Shaping a helical minibinder to an AIG2-like protein

How can a small helical protein cover exposed aromatic rings while also satisfying the charges and backbone groups around them? That is the problem posed by this site on the gamma-glutamylcyclotransferase AIG2-like domain-containing protein of Croceicoccus mobilis. Every structure and effect described here is computed, and none comes from a binding experiment.

Target sequence: MMGRPGLVFVYGTLLAGSGTPANLWLEQRSAALGAASVPGRMIAIPTRLGWYPALLPARNPRQRVHGMLMRLDFRPGDWRWLDHYEGVEYRLSRIWAAGRAVHAYRWAAAIPKGAMPIKQGDFLRWLGETGRQPYCEPPPRHQARSRPFDRA

Starting binder: MSDERRRRERRNAILASFSLHRINKIAEVHGLDLSGPKAEVEEAIEAGEDPDEVRDLVDRLLEEARRRA

Predicted structure:
Amino acid sequence: MMGRPGLVFVYGTLLAGSGTPANLWLEQRSAALGAASVPGRMIAIPTRLGWYPALLPARNPRQRVHGMLMRLDFRPGDWRWLDHYEGVEYRLSRIWAAGRAVHAYRWAAAIPKGAMPIKQGDFLRWLGETGRQPYCEPPPRHQARSRPFDRA
Amino acid sequence: MSDERRRRERRNAILASFSLHRINKIAEVHGLDLSGPKAEVEEAIEAGEDPDEVRDLVDRLLEEARRRA
């Protein structure tokens, strides 16, 4: 029986502290179990709207990616939204974290031009150290209360 | 009643951002010009369409773009 996993390791724009709408959405339907790390290496992928990370296979046994283990309280529609957010460039894969089998979205496409290594495997730390912003699609202008054209 | 509306509007804004995120990420990763599809999705969002229908619209538009590539 193939089922949707109840435990997901998040390491990027879904993290608490990222300040993204995606984290707000996730927090309403999950619980953080605690900080964890997995074997792997991290890259940062640039866009005009900010940076997002990708989990790649480790090149050596000391490379680790740091994140949060989340227990999901998902309805079936929530999985479709999370898959939609992540896209086909990531593949949901089983990994070992914190002594248990969990899942994570691993990068499954060609590495985009301009990608940079995140040597410490810690996306939020990297954003803070570099002054960069996490990828975040701005709201449509009408949903942003029409600023700067707000007449009230 | 107005609190229920505010929660729905916030939820819808978040889900709209997921759909626009998806389009922009595909455009950036694959070097595609998806400005037409994005404008169509933005119009649907502004019209207040159900977020699930907007997501389905995105999937159709990206499928069409894939066939042309």

The binder has three helices. Mutations always refer to the binder, and each variant is made from and compared with the current lead, initially the starting design.

1. What does K25G, in helix 1, do? Prediction: Affinity falls sharply. K25 rests against target Y52 and hydrogen-bonds to the backbone of target Y85 and E86. Glycine can do neither and also tends to weaken helices, which may explain why the variant has no reliable binding pose.

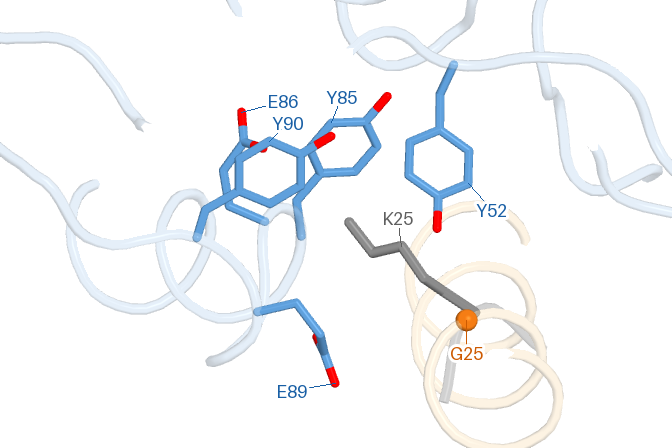
K25G is laid onto the earlier design's pose near target Y52, Y85 and E86, with the old side chain gray, the new one orange and target residues blue. Dashes in these pictures mark polar contacts in a single prediction; the description keeps to bonds found in a majority of the models.

2. How does R55G, in helix 3, fare? Prediction: It is severely damaging. Although R55 sits near the like charge of target R80, it covers that residue and target W81 and H84. With glycine, no convincing complex forms in the model, suggesting that this coverage outweighs any repulsion.

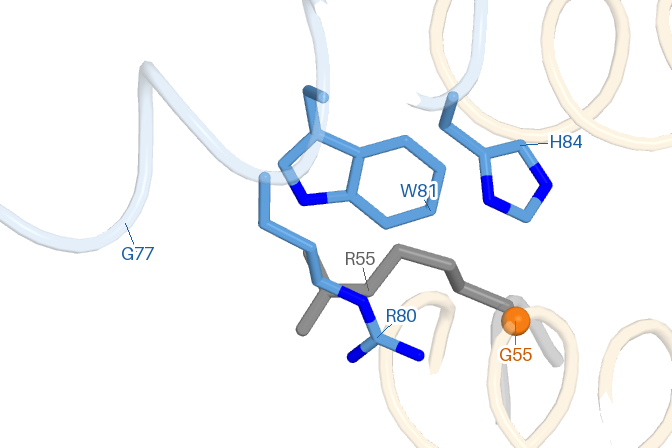
R55G is shown with target R80, W81 and H84.

3. What follows from D59E, also in helix 3? Prediction: Affinity rises. Aspartate only grazes target R80 and H84, whereas glutamate lies against H84 and hydrogen-bonds to it. One extra methylene apparently brings the same charge within reach. This variant becomes the current lead.

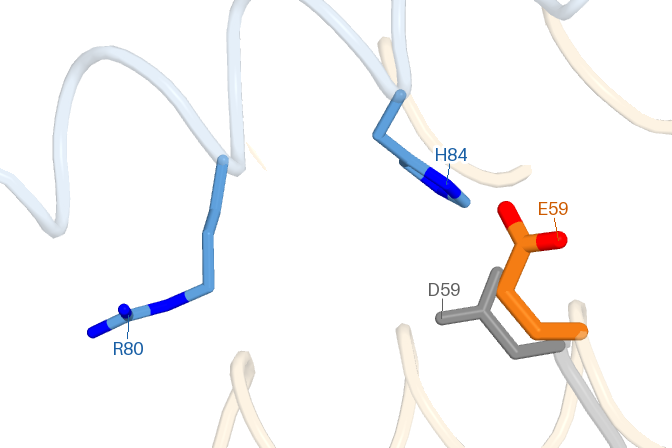
D59E is shown beside target R80 and H84.

4. What is the effect of S19L, in helix 1? Prediction: Affinity is much lower. Serine hydrogen-bonds to target H84, while leucine makes only packing contacts, with target W81 and H84. The added nonpolar surface seems a poor exchange for a polar partner to the histidine.

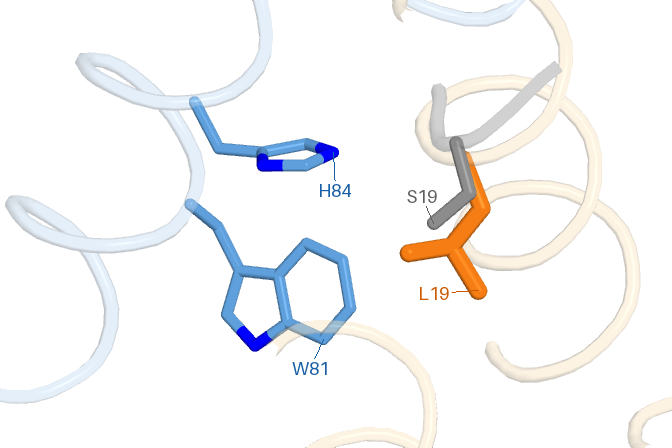
S19L appears with target W81 and H84.

5. How does L15A, in helix 1, compare? Prediction: The mutation is strongly damaging. Both residues touch target W81, but a methyl group presumably covers far less of the indole ring. New contacts from binder L20 to target P140 and binder I26 to target E89 do not compensate.

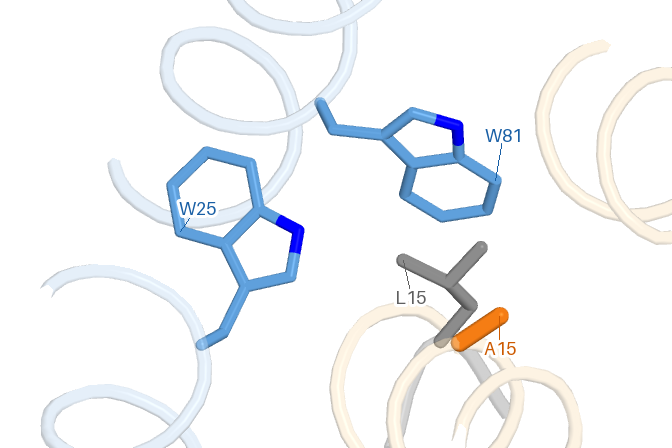
L15A is drawn with target W25 and W81.

6. What happens when F18I and H21F are combined in helix 1? Prediction: Affinity drops steeply. F18 nestles among target A22, W25, W81 and Y85. Binder H21 lies against target Y85 and Y135, with a backbone hydrogen bond to the latter. The variant loses one aromatic ring, makes another nonpolar and has no dependable pose. Neither mutation can be blamed individually.

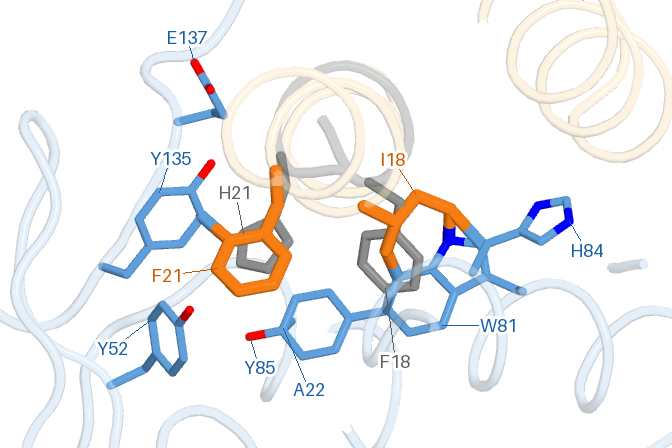
F18I and H21F are shown among target A22, W81, Y85 and Y135.

7. What about I14L, in helix 1? Prediction: Affinity is lower. Both isomers contact target P21 and W25, so the contacts do not explain the difference. Isoleucine's branching may simply fit this surface more closely.

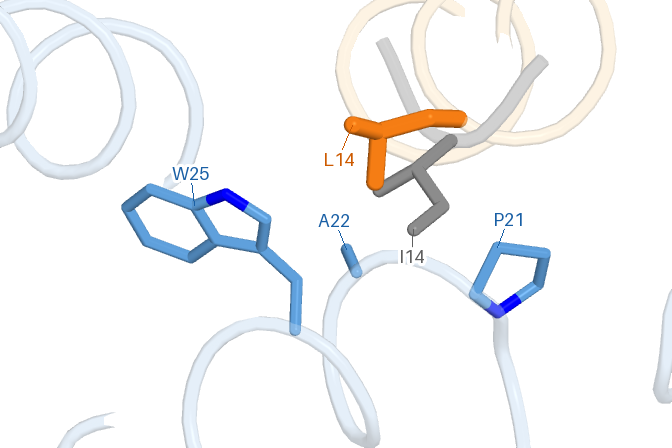
I14L is shown near target P21 and W25, with the old binder laid onto the new pose.

8. What does R55L do in helix 3? Prediction: Affinity falls a long way. Leucine removes the charge repulsion and still meets target W81 and H84, but no longer touches target R80. Binder S19, R22 and E59 all lose hydrogen bonds to H84, despite gains elsewhere that include a salt bridge from binder D56 to R80. Leucine may lack the reach or flat shape needed here.

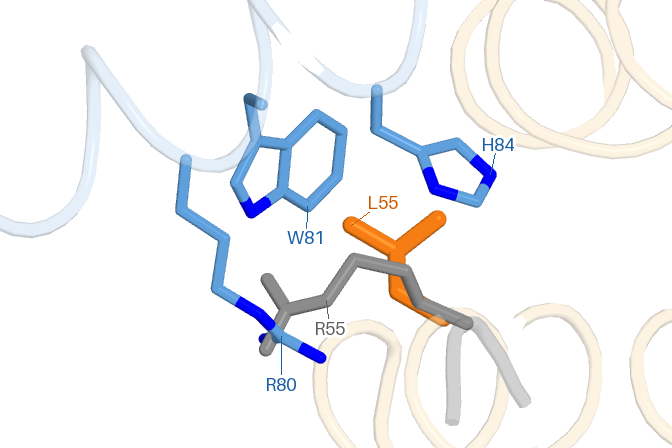
R55L appears against target R80, W81 and H84.

9. How does R22Q, in helix 1, fare? Prediction: It is highly damaging. R22 lies along target H84 and G87, hydrogen-bonds to the H84 backbone and forms a salt bridge with target E89. Shorter, neutral glutamine substitutes just a hydrogen bond to the backbone of target Y85, and binder H30 loses its bond to E89. Both length and charge may matter.

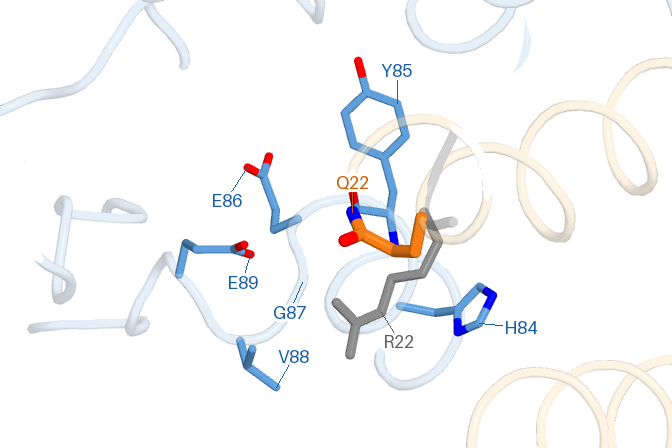
R22Q is drawn with target H84, Y85, G87 and E89.

10. What comes of E28R, in helix 1? Prediction: Affinity is far lower. E28 touches target T47 and pairs with target R48. Arginine instead hydrogen-bonds to the backbone of target P46 and rests on target P112. The binder shifts, and its H21 and R22 lose hydrogen bonds. Reversing the charge near R48 plausibly causes this displacement.

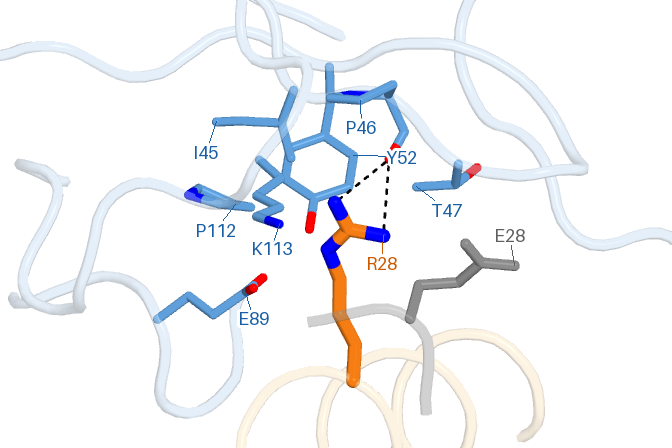
R28 from the E28R mutation is shown with target P46, T47 and P112.

11. What does R22L do in helix 1? Prediction: Affinity falls heavily. Leucine settles against target W81, H84 and Y85, giving up arginine's salt bridge and hydrogen bond. The pose moves, and binder S19, H21 and H30 lose hydrogen bonds too. Hydrophobic contact apparently cannot replace the long, polar side chain.

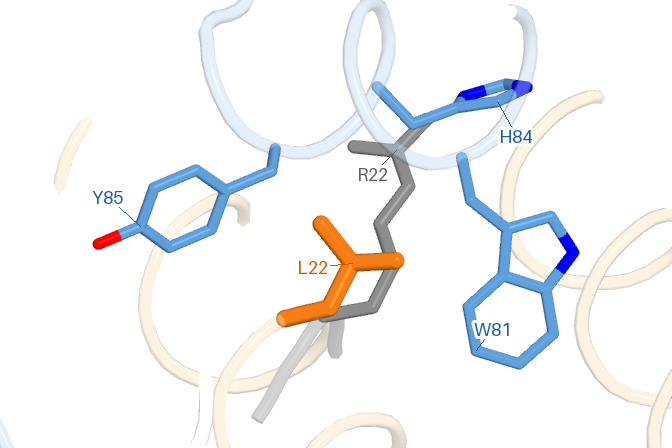
R22L is shown near target W81, H84 and Y85, with the old binder laid onto the new pose.

12. What is the effect of L20P, in helix 1? Prediction: The change is severely damaging. L20 leans on target E137, whereas the proline variant finds no credible pose. Proline lacks the amide hydrogen that a helix needs, so it probably distorts the segment carrying binder F18, H21 and R22.

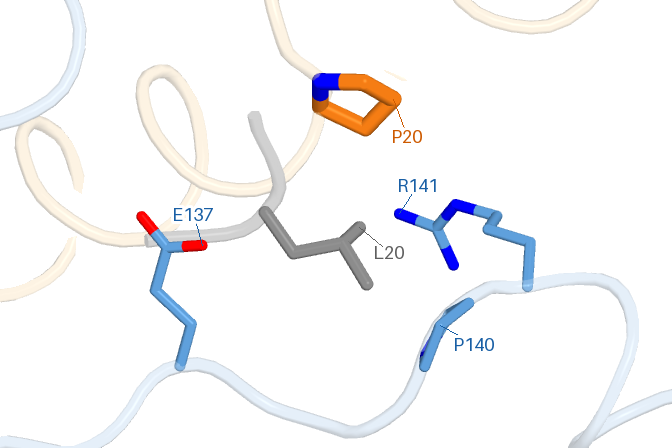
L20P appears with target E137, P140 and R141.

13. How do S19N in helix 1 and R55F in helix 3 fare together? Prediction: Affinity is higher. Asparagine keeps serine's hydrogen bond to target H84 and adds contact with target W81. Phenylalanine covers target R80, W81 and H84 as arginine does, but without the repulsion, and binder D52 and D56 gain salt bridges to R80. Binder R22, however, loses its hydrogen bond, its salt bridge and its contact with target G87. The credit cannot be divided, and both mutations enter the current lead.

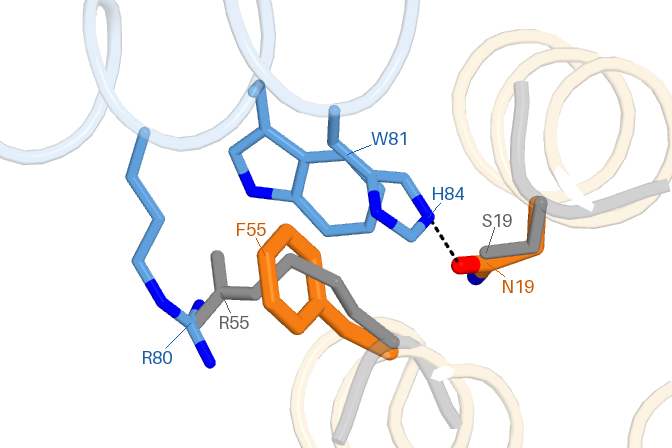
S19N and R55F are shown with target R80, W81 and H84.

14. What follows from V29K, in helix 1? Prediction: Affinity drops sharply. Valine only brushes target Y52, E89, W107 and P112. Lysine forms a salt bridge with E89, but binder H30 loses its hydrogen bond to that residue, and binder N24 switches from target Y135 to E137. Lysine may compete for a carboxylate that already has a partner.

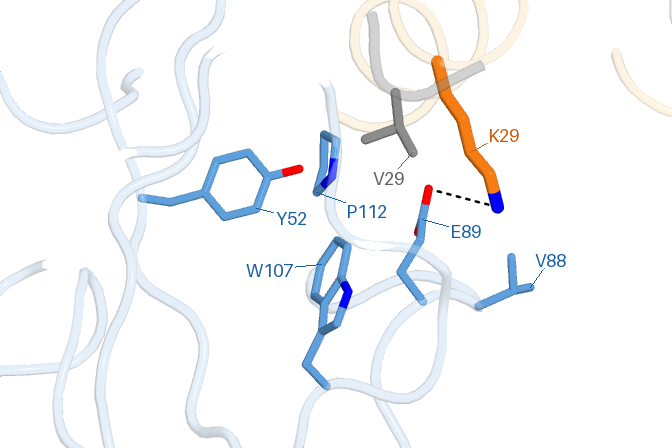
V29K is drawn among target Y52, E89, W107 and P112.

15. How does L20R, in helix 1, compare? Prediction: It is strongly damaging. Like leucine, arginine touches target E137, yet it forms no salt bridge. Binder K38 loses its own bridge to E137, while binder N24 and E59 lose contacts with target Y135 and H84, respectively. The added charge may disturb its neighbors without gaining a partner.

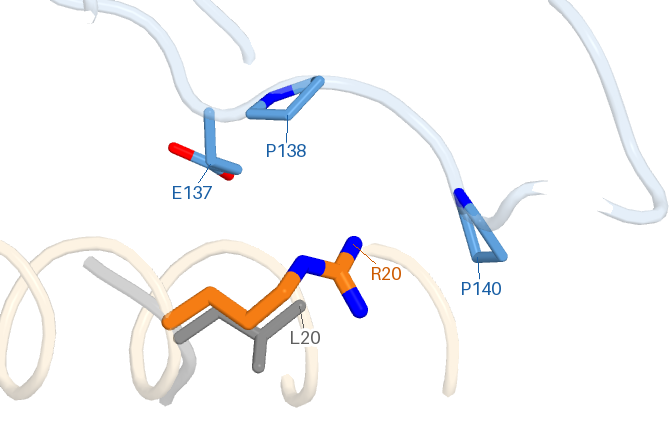
L20R is shown beside target E137, P138 and P140.

16. What does R10K do in helix 1? Prediction: It is tolerated, with affinity essentially unchanged. Neither side chain holds a lasting contact with the target, and both are positive and suit a helix. The current lead retains R10.

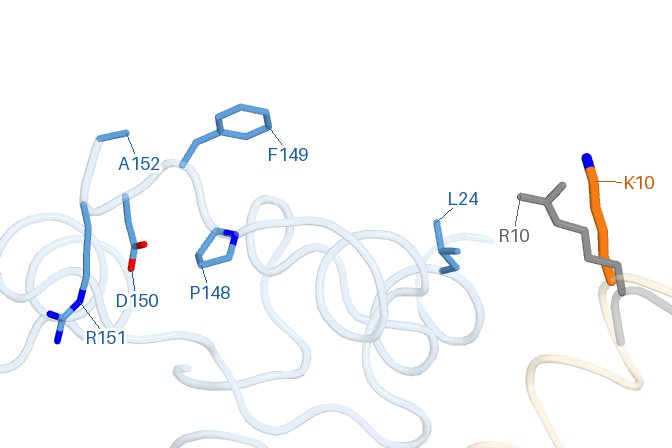
R10K appears with target L24, F149 and D150.

17. What about R22G, in helix 1? Prediction: Affinity is much lower. In the current lead, R22 only rests on target H84. Glycine loses that contact, and binder N24 loses its bond to target Y135, although binder E28 gains contact with target R48. Arginine thus seems valuable even without its salt bridge, perhaps for both coverage and helix stability.

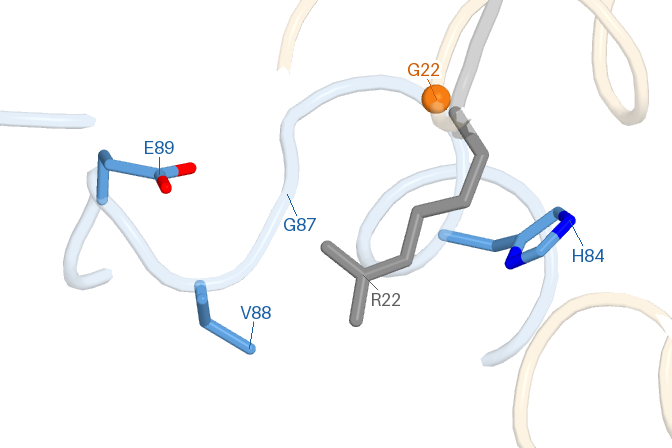
R22G is drawn with target H84, G87 and E89.

18. What comes of I26Y, in helix 1? Prediction: The mutation is advantageous. Isoleucine skims target E89, and tyrosine only skims V88 and E89, so direct contact explains little. Nearby, binder R22 regains target G87, binder V29 meets E89 and binder N24 bonds to target E137. Hydrogen bonds to target Y135 and the salt bridge from binder K38 are lost. The ring may help by resettling its neighbors, and this variant becomes the current lead.

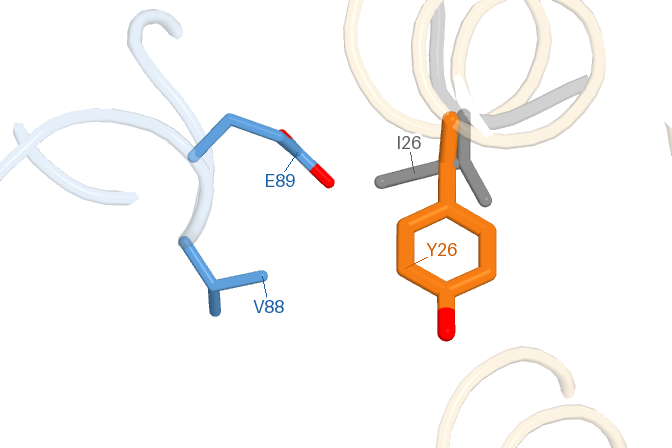
I26Y is shown beside target V88 and E89.

The best design overall carries S19N, I26Y, R55F and D59E. Its predicted affinity is far higher than that of the starting binder, and its interface is modelled with confidence.

Final binder: MSDERRRRERRNAILASFNLHRINKYAEVHGLDLSGPKAEVEEAIEAGEDPDEVFDLVERLLEEARRRA

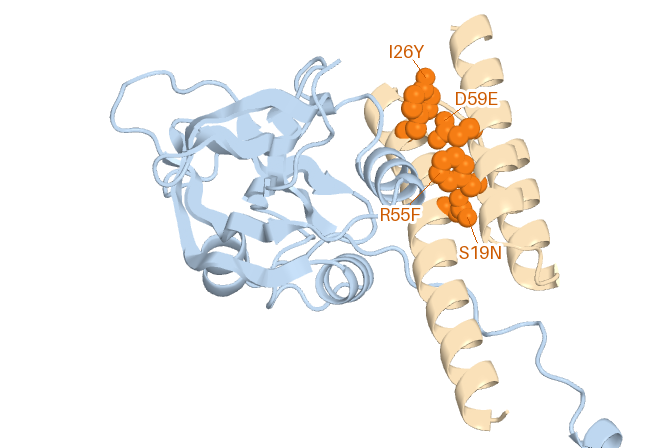
The whole final complex is shown with the target pale blue, the binder pale orange and side chains that differ from the start as orange spheres.

What does this target want from a binder? The predictions favor close nonpolar coverage of its P21, W25, W81 and Y85, supplied by binder I14, L15 and F18. Binder H21 lies against the target's Y85 and Y135, although it and F18 are tested only together. Binder position 55 favors a large side chain spanning target R80, W81 and H84: arginine serves, as does phenylalanine alongside N19.

Around this core, the predictions favor well-placed polar groups. Target H84 takes hydrogen bonds from a compact residue at binder position 19 and a glutamate at 59, with binder R22 lying against it. Binder K25 reaches the backbone of target Y85 and E86, and binder E28 suits the region near target R48. Leucine at binder position 20 and tyrosine at 26 are also preferred.

The predictions argue against glycine or proline at the helical contact positions tested, against shrinking L15, and against leucine at binder positions 14, 19, 22 or 55. They also disfavor new positive charges at 20, 28 or 29, even when one forms a salt bridge.